The surface this nanobody covered was a largely hydrophobic patch between a helix and neighboring strands, edged by loops and acidic side chains. It belonged to a DUF4440 domain-containing protein from Geodermatophilaceae. All structures and binding effects here were inferred by computation, not observed in experiments.

Target sequence: MARSDIDALNQTFEQGLEKGDADMVASVYAPDARLFPPGSDVVEGSAIRDFWQGAIDSGMGGGLETESLEEHGDIAVEQGRYVLRAAGDVVERGKYVVVHRQQPDGTWRFGLDIWNSSDPSASPA

Starting nanobody: QLQLQESGPGLVKPSETLSLTCTVSGGSVNDPRDYWGWIRQPPGKGLEWIGHIFYKGSTYYNPSLENRVTISVDTSKNQFSLKLSSVTAADTAVYYCARGRIFQFRSEHRGQGTLVTVSS

Structure prediction before any mutation:
């Protein structure tokens, strides 16, 4: 049950980035959601929309691929991989964990969203 | 620490190409976390984003300017550049080079800026 809802959320996220629609991207997040981006502090509230607007304004798009999903009542833990694209070129590959929260109306939303790069170019010298 | 310094002619004639260089010190134009860009501010107006280039060479330009803009990198000199063709008086502005970071989209580091005047 949660898998098909989570697949639809990921598609909405991807389509929001592709269309340049930060409201669509933000709609997949729960009201109390938090982002944990690399290199910055926690992002929450209305700042989530602004964060993804910044990605859109920079020409970023990309795709998500779910690798595993574990459901426990009203939460689901998704692990996946992403590619980040600029002007059609992959500029970063990475991995994520999203904790999904079931809302009072039975729908699912992103609750905690953490990701970081899998690219070795950040290796120590 | 990262330092960005714009250089180039301060006066360009109409219909010619505006050409600027940004010299990067305290960092590398090849850092895969970074993208390098140009912003301008016409007199009495807000900031206008021109475009940027990623470490792999992909570019992303403001659609209103994209037919006239080329941004490129010279890794041997640790520099990146702007060419804006067919300029008019409307292109008179202070031009800034900038470093952006992937997933830190609101936290750009800018140079001091250089005024370019388009005039006969």
């Amino acid at each position: 049950m949660a898998r098909s809802d989570i697949d639809a959320l990921n598609q909405t996220f991807e389509q929001g980035l592709e269309k340049g629609d930060a409201d669509m991207v933000a709609s997949v997040y729960a009201p109390d959601a938090r982002l944990f981006p690399p290199g910055s502090d926690v992002v929450e509230g209305s700042a989530i929309r602004d964060f993804w607007q910044g990605a859109i304004d920079s020409g970023m798009g990309g795709g998500l691929e779910t690798e595993s999903l574990e459901e426990h009542g009203d939460i689901a833990v998704e692990q996946g991989r992403y590619v980040l694209r600029a002007a059609g070129d992959v500029v970063e590959r990475g991995k994520y964990v999203v904790v999904h929260r079931q809302q009072p109306d039975g729908t699912w939303r992103f609750g905690l969203d953490i990701w970081n790069s899998s690219d070795p170019s950040a290796s120590p010298a | 620490q990262l330092q960005l310094q714009e250089s180039g002619p301060g006066l360009v004639k109409p219909s010619e190409t505006l050409s600027l260089t940004c010299t990067v010190s305290g960092g590398s134009v090849n850092d895969p976390r970074d993208y390098w860009g140009w912003i301008r501010q016409p007199p009495g107006k807000g900031l206008e984003w021109i475009g940027h280039i990623f470490y792999k060479g992909s570019t992303y330009y403001n659609p209103s300017l994209e037919n006239r803009v080329t941004i490129s990198v010279d890794t041997s000199k640790n520099q990146f550049s702007l060419k804006l063709s067919s300029v008019t008086a409307a292109d008179t502005a202070v031009y800034y080079c900038a470093r952006g970071r992937i997933f830190q989209f609101r936290s750009e580091h800018r140079g001091q800026g250089t005024l370019v005047t388009v005039s006969s």

Residues are numbered sequentially along each chain, not by an antibody scheme. Each variant was compared with the working design, meaning the best so far.

Phe103Val/Gln104Leu, in CDR3, was far less likely to bind than the start, by the model. Phe103 had nestled among target Pro38, Phe51, Tyr82, Leu84 and Trp115, while Gln104 hydrogen-bonded to the target's Gly39 backbone. The variant had no reliable pose, but valine probably underfilled that pocket, and leucine's side chain could not hydrogen-bond.

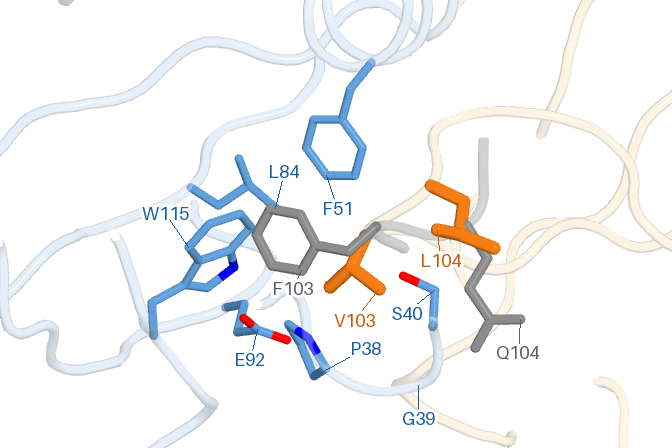
Phe103Val/Gln104Leu laid onto the earlier pose near target Pro38, Gly39 and Phe51, with old side chains gray, new ones orange and target residues blue. Each close-up shows one of several predicted models, with close polar atoms joined by dashes; the text goes by what most predictions agree on, which may be fewer bonds.

With Ser58Gly/Phe105Tyr, predicted affinity decreased sharply. The binder's Ser58, in CDR2, had hydrogen-bonded to target Asp89, and Phe105 in CDR3 had rested against target Gly54, Ala55, Ser58 and Met60. The model could not place this variant with confidence. Losing the serine hydroxyl, loosening CDR2 or pushing a tyrosine hydroxyl into a snug site could each have contributed.

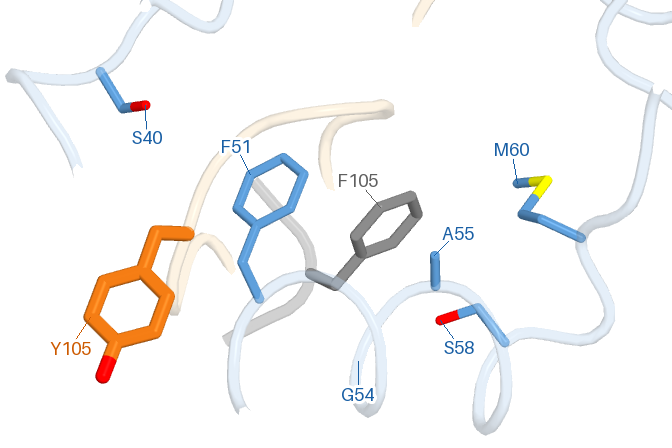
Phe105Tyr laid onto the earlier pose beside target Gly54, Ala55, Ser58 and Met60.

Ile102Leu/Phe103Leu was computed to be strongly unfavorable. Ile102 had only grazed target Met60, Leu84, Val91 and Glu92, so Phe103 had more to lose. No dependable pose emerged, but leucine's lack of a broad ring suggested that hydrophobicity alone might not satisfy the pocket.

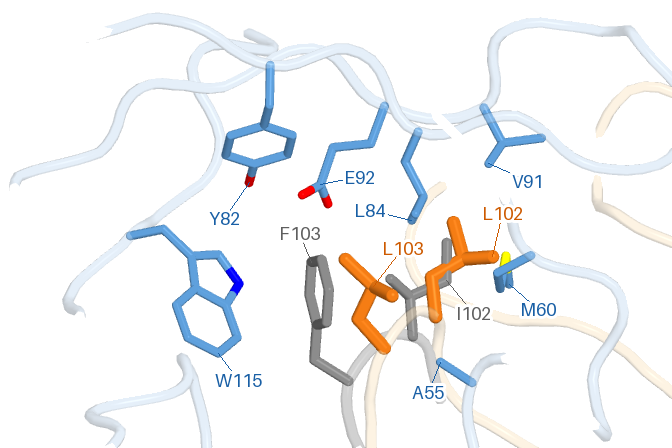
Ile102Leu/Phe103Leu laid onto the earlier pose near target Met60, Tyr82, Leu84 and Trp115.

Tyr60Thr/Phe103Asp was predicted to bind far more weakly. It removed the CDR2 ring lying against target Ser58 and Gly59, and offered the hydrophobic pocket a carboxylate, which is costly to bury. Either could have hurt, and there was no trustworthy pose to inspect. The start remained the working design.

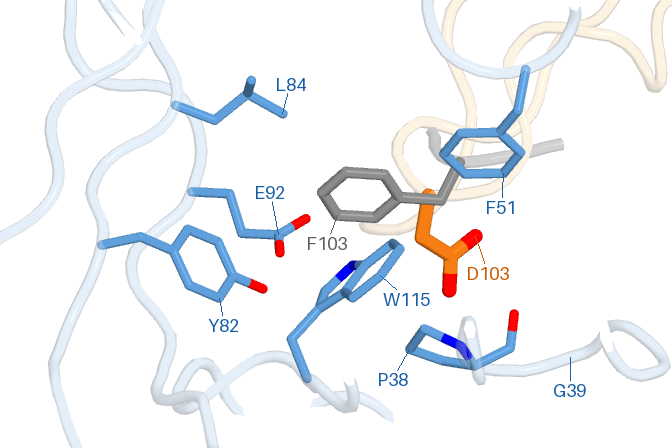
Phe103Asp with target Phe51, Tyr82, Leu84, Glu92 and Trp115.

Pro32Arg, in CDR1, improved predicted binding and was carried forward. Proline had touched target Ser121, whereas arginine lay against target Asp119, formed a salt bridge with it and hydrogen-bonded to the Pro120 backbone. The binder's Arg106 also gained contact with target Gly54. A long, positive side chain apparently suited this acidic loop.

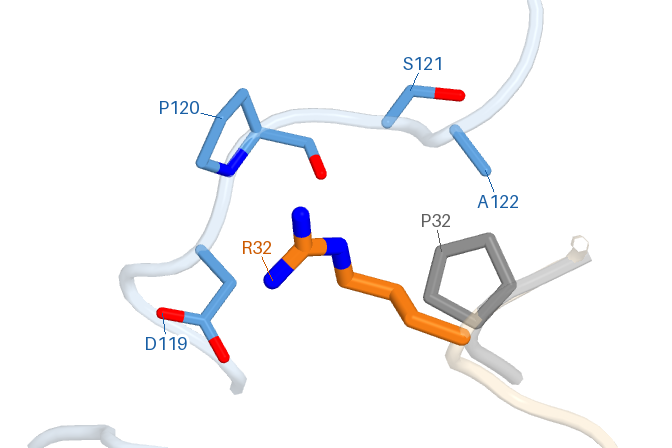
Pro32Arg beside target Asp119, Pro120 and Ser121.

Tyr55Phe/Phe103Trp was predicted to bind much more tightly and became the working design. Trp103 kept the old pocket contacts, added target Trp52 and Glu92, and hydrogen-bonded to Glu92. In CDR2, Phe55 still leaned on target Val91 but lacked tyrosine's bond to its backbone. Arg32's bond to target Pro120 and an Arg106 salt bridge to target Asp57 also disappeared. The larger indole, with its NH donor, seemed the likelier source of the gain, although neither swap was tested alone.

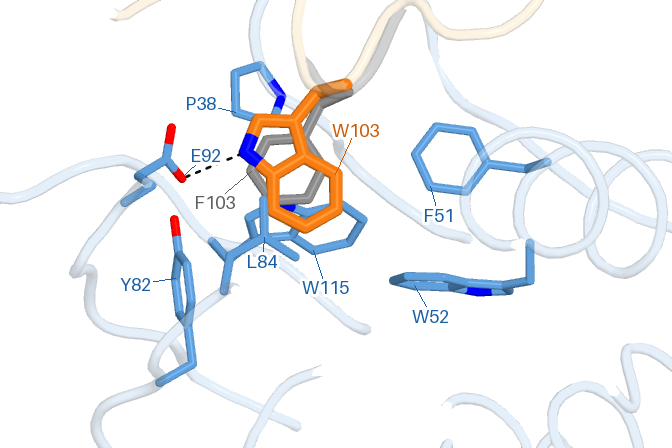
Phe103Trp among target Phe51, Trp52, Tyr82, Glu92 and Trp115.

Arg33Lys left predicted binding essentially unchanged and was not kept. Neither side chain at this CDR1 position made a lasting contact with the target.

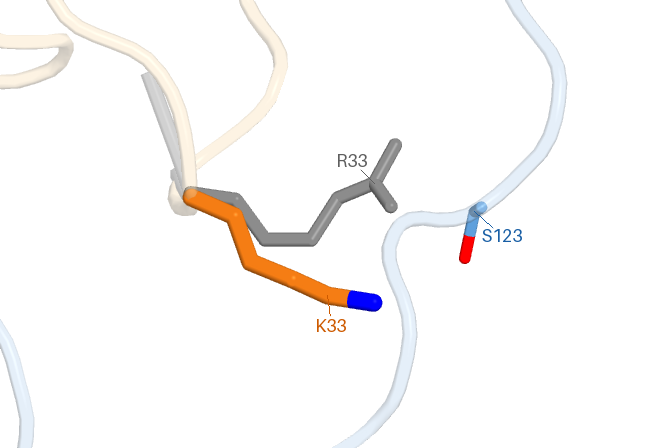
Arg33Lys with target Ser123.

For Tyr35Ser/Ser58Tyr, predicted binding was greatly reduced. Shortening Tyr35 in CDR1 removed its hydrogen bond to target Ser58. The new Tyr58 touched target Ala87 as well as Asp89, but the binder's His52 lost its bond to the target's Ser58 backbone, and Arg32 and Phe54 lost packing against target Asp119 and Val91, respectively. Such scattered losses suggested that the binder had shifted.

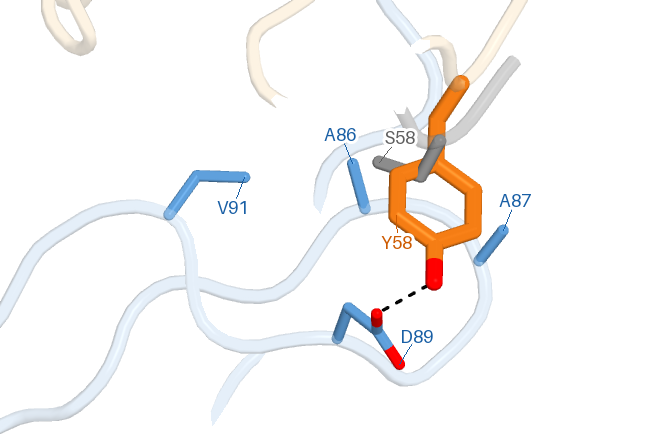
Ser58Tyr near target Ala86, Ala87, Asp89 and Val91.

Lys56Val/Phe105Ser was less likely to bind, by the model. In CDR2, valine gave up Lys56's hydrogen bond to the target's Val90 backbone, while Ser105 retained only target Gly54 from the ring's former partners. Ile102 picked up target Met60, but Phe55 and Arg106 slipped off target Val91 and Gly54. A small polar residue plausibly covered the helix too poorly.

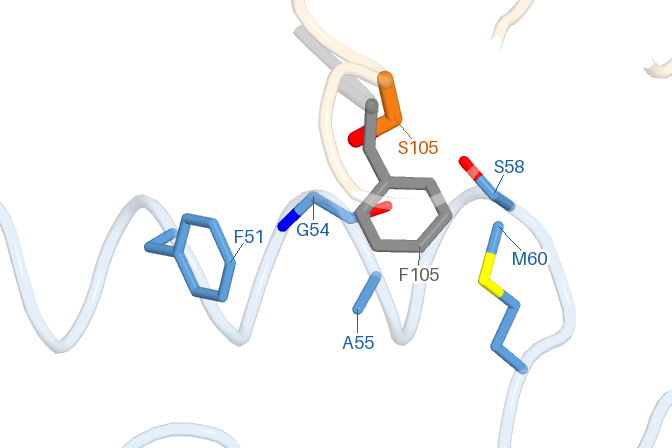
Phe105Ser beside target Gly54, Ala55, Ser58 and Met60.

Ser58Thr was computed to be about neutral, so serine stayed. Threonine added contact with target Ala86 and a hydrogen bond to Asp89, and Arg32 regained its bond to target Pro120. Meanwhile, Tyr35 lost its bond to target Ser58, perhaps offsetting those gains.

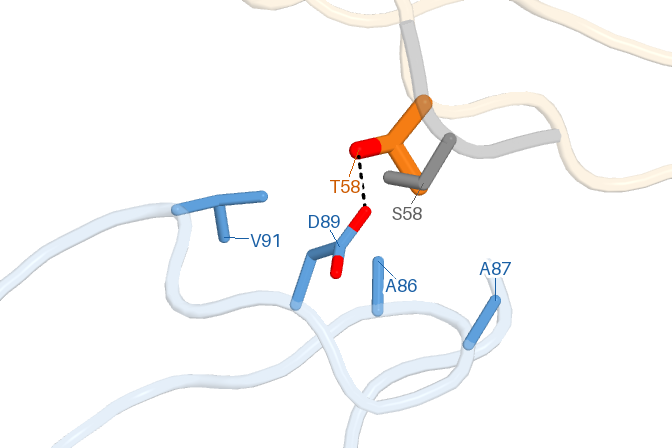
Ser58Thr near target Ala86 and Asp89.

Predicted affinity decreased steeply with Ser58Phe/Arg106Tyr. Phe58 touched target Asp89 as serine had, but nearby Phe55 and Lys56 lost their holds on target Val91 and Val90, possibly through crowding. In CDR3, Tyr106 merely brushed target Ser40, whereas arginine had bonded to the target's Asp50 backbone and rested on Gly54.

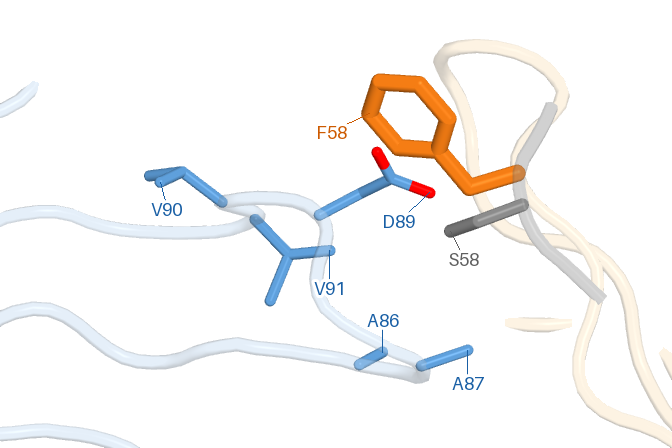
Ser58Phe beside target Asp89, Val90 and Val91.

Phe105Val was predicted to bind more weakly. Valine kept target Gly54 and Ala55 and reached Phe51, but let go of Ser58 and Met60. The binder's Tyr35 and Ile102 gained packing, while Phe54 lost target Met60, Trp103 its packing against Glu92, and Arg106 its bond to Asp50. This lone swap supported a role for phenylalanine's reach along the helix.

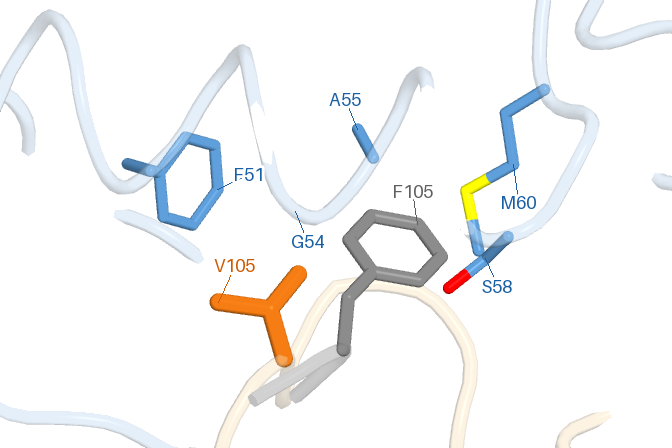
Phe105Val with target Phe51, Gly54, Ala55, Ser58 and Met60.

Arg32Lys/His52Asn was computed to be unfavorable. Lysine kept the positive charge but not the salt bridge to target Asp119. In CDR2, Asn52 scarcely reached target Ser58, which histidine had both contacted and hydrogen-bonded through its backbone. Tyr35 and Ile102 gained target Met60, and Phe54 lost Val91. Both replacements may simply have been too short.

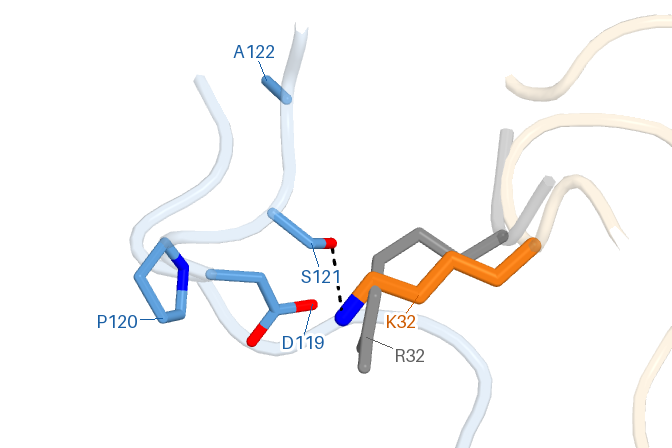
Arg32Lys near target Asp119 and Pro120.

With Lys56Thr/Arg106Asn, predicted affinity increased, and both swaps entered the working design. Thr56 traded the bond to target Val90 for packing against Asp89. Asn106 preserved the bond to the target's Asp50 backbone but dropped the Gly54 contact. These contacts did not readily explain the gain, though shorter side chains may have been cheaper to immobilize.

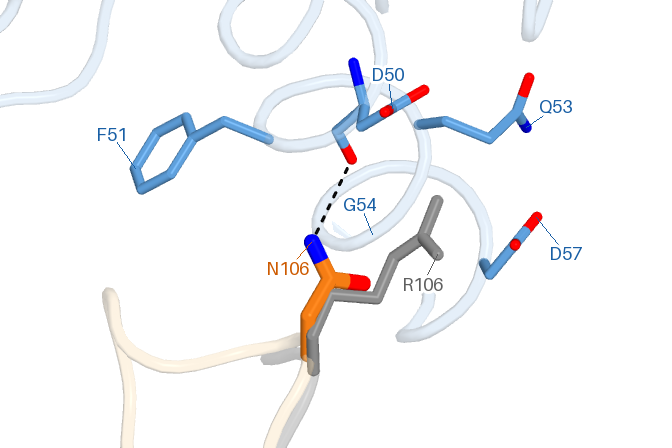
Arg106Asn beside target Asp50, Gly54 and Asp57.

Tyr35Phe was about as likely to bind as the working design, by the model, and was not adopted. The ring lay against target Ser58 instead of hydrogen-bonding to it, suggesting that the tyrosine hydroxyl was dispensable.

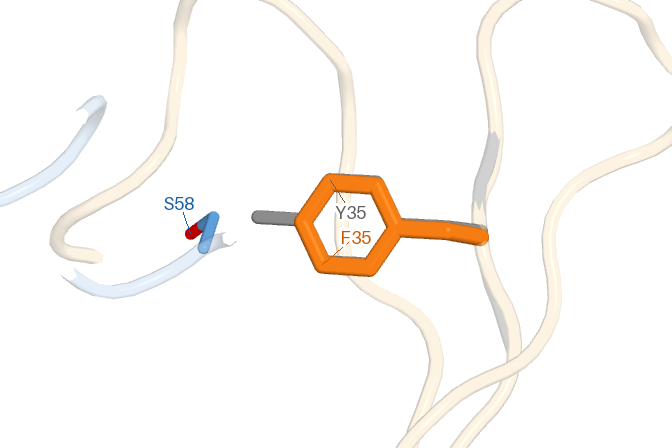
Tyr35Phe with target Ser58.

The best design overall carried Pro32Arg/Tyr55Phe/Lys56Thr/Phe103Trp/Arg106Asn. It had a confidently modelled interface and was predicted to bind far more tightly than the start.

Final nanobody: QLQLQESGPGLVKPSETLSLTCTVSGGSVNDRRDYWGWIRQPPGKGLEWIGHIFFTGSTYYNPSLENRVTISVDTSKNQFSLKLSSVTAADTAVYYCARGRIWQFNSEHRGQGTLVTVSS

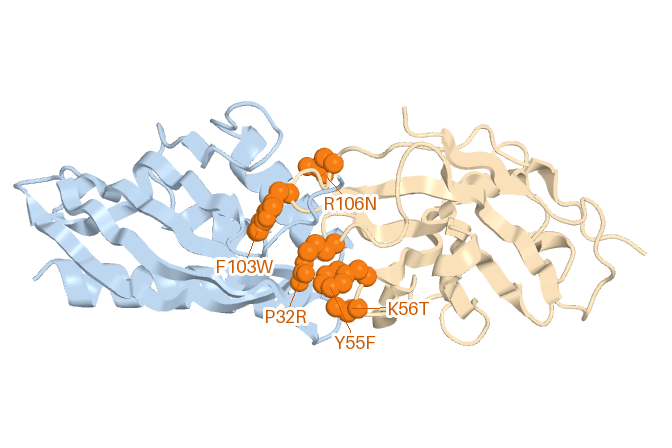
The final complex, with the target pale blue, the binder pale orange and side chains that differ from the start as orange spheres.

Taken together, the predictions favored an aromatic core in CDR3: tryptophan at 103, filling the hydrophobic pocket and bonding to target Glu92, and phenylalanine at 105 along the helix. Around it, they favored Arg32 for target Asp119, and His52 plus a ring at 35 for target Ser58. The binder's Phe54 and Phe55 covered the strands, while Gln104 and Asn106 bonded to target backbone, with Thr56 and Asn106 supported only as a pair. Binder position 58 suited a small hydroxyl side chain, either serine or threonine. The model disfavored valine at 105 and, on the less certain evidence of paired swaps, nonaromatic residues at 103, serine or tyrosine at 105, and glycine or bulky rings at 58.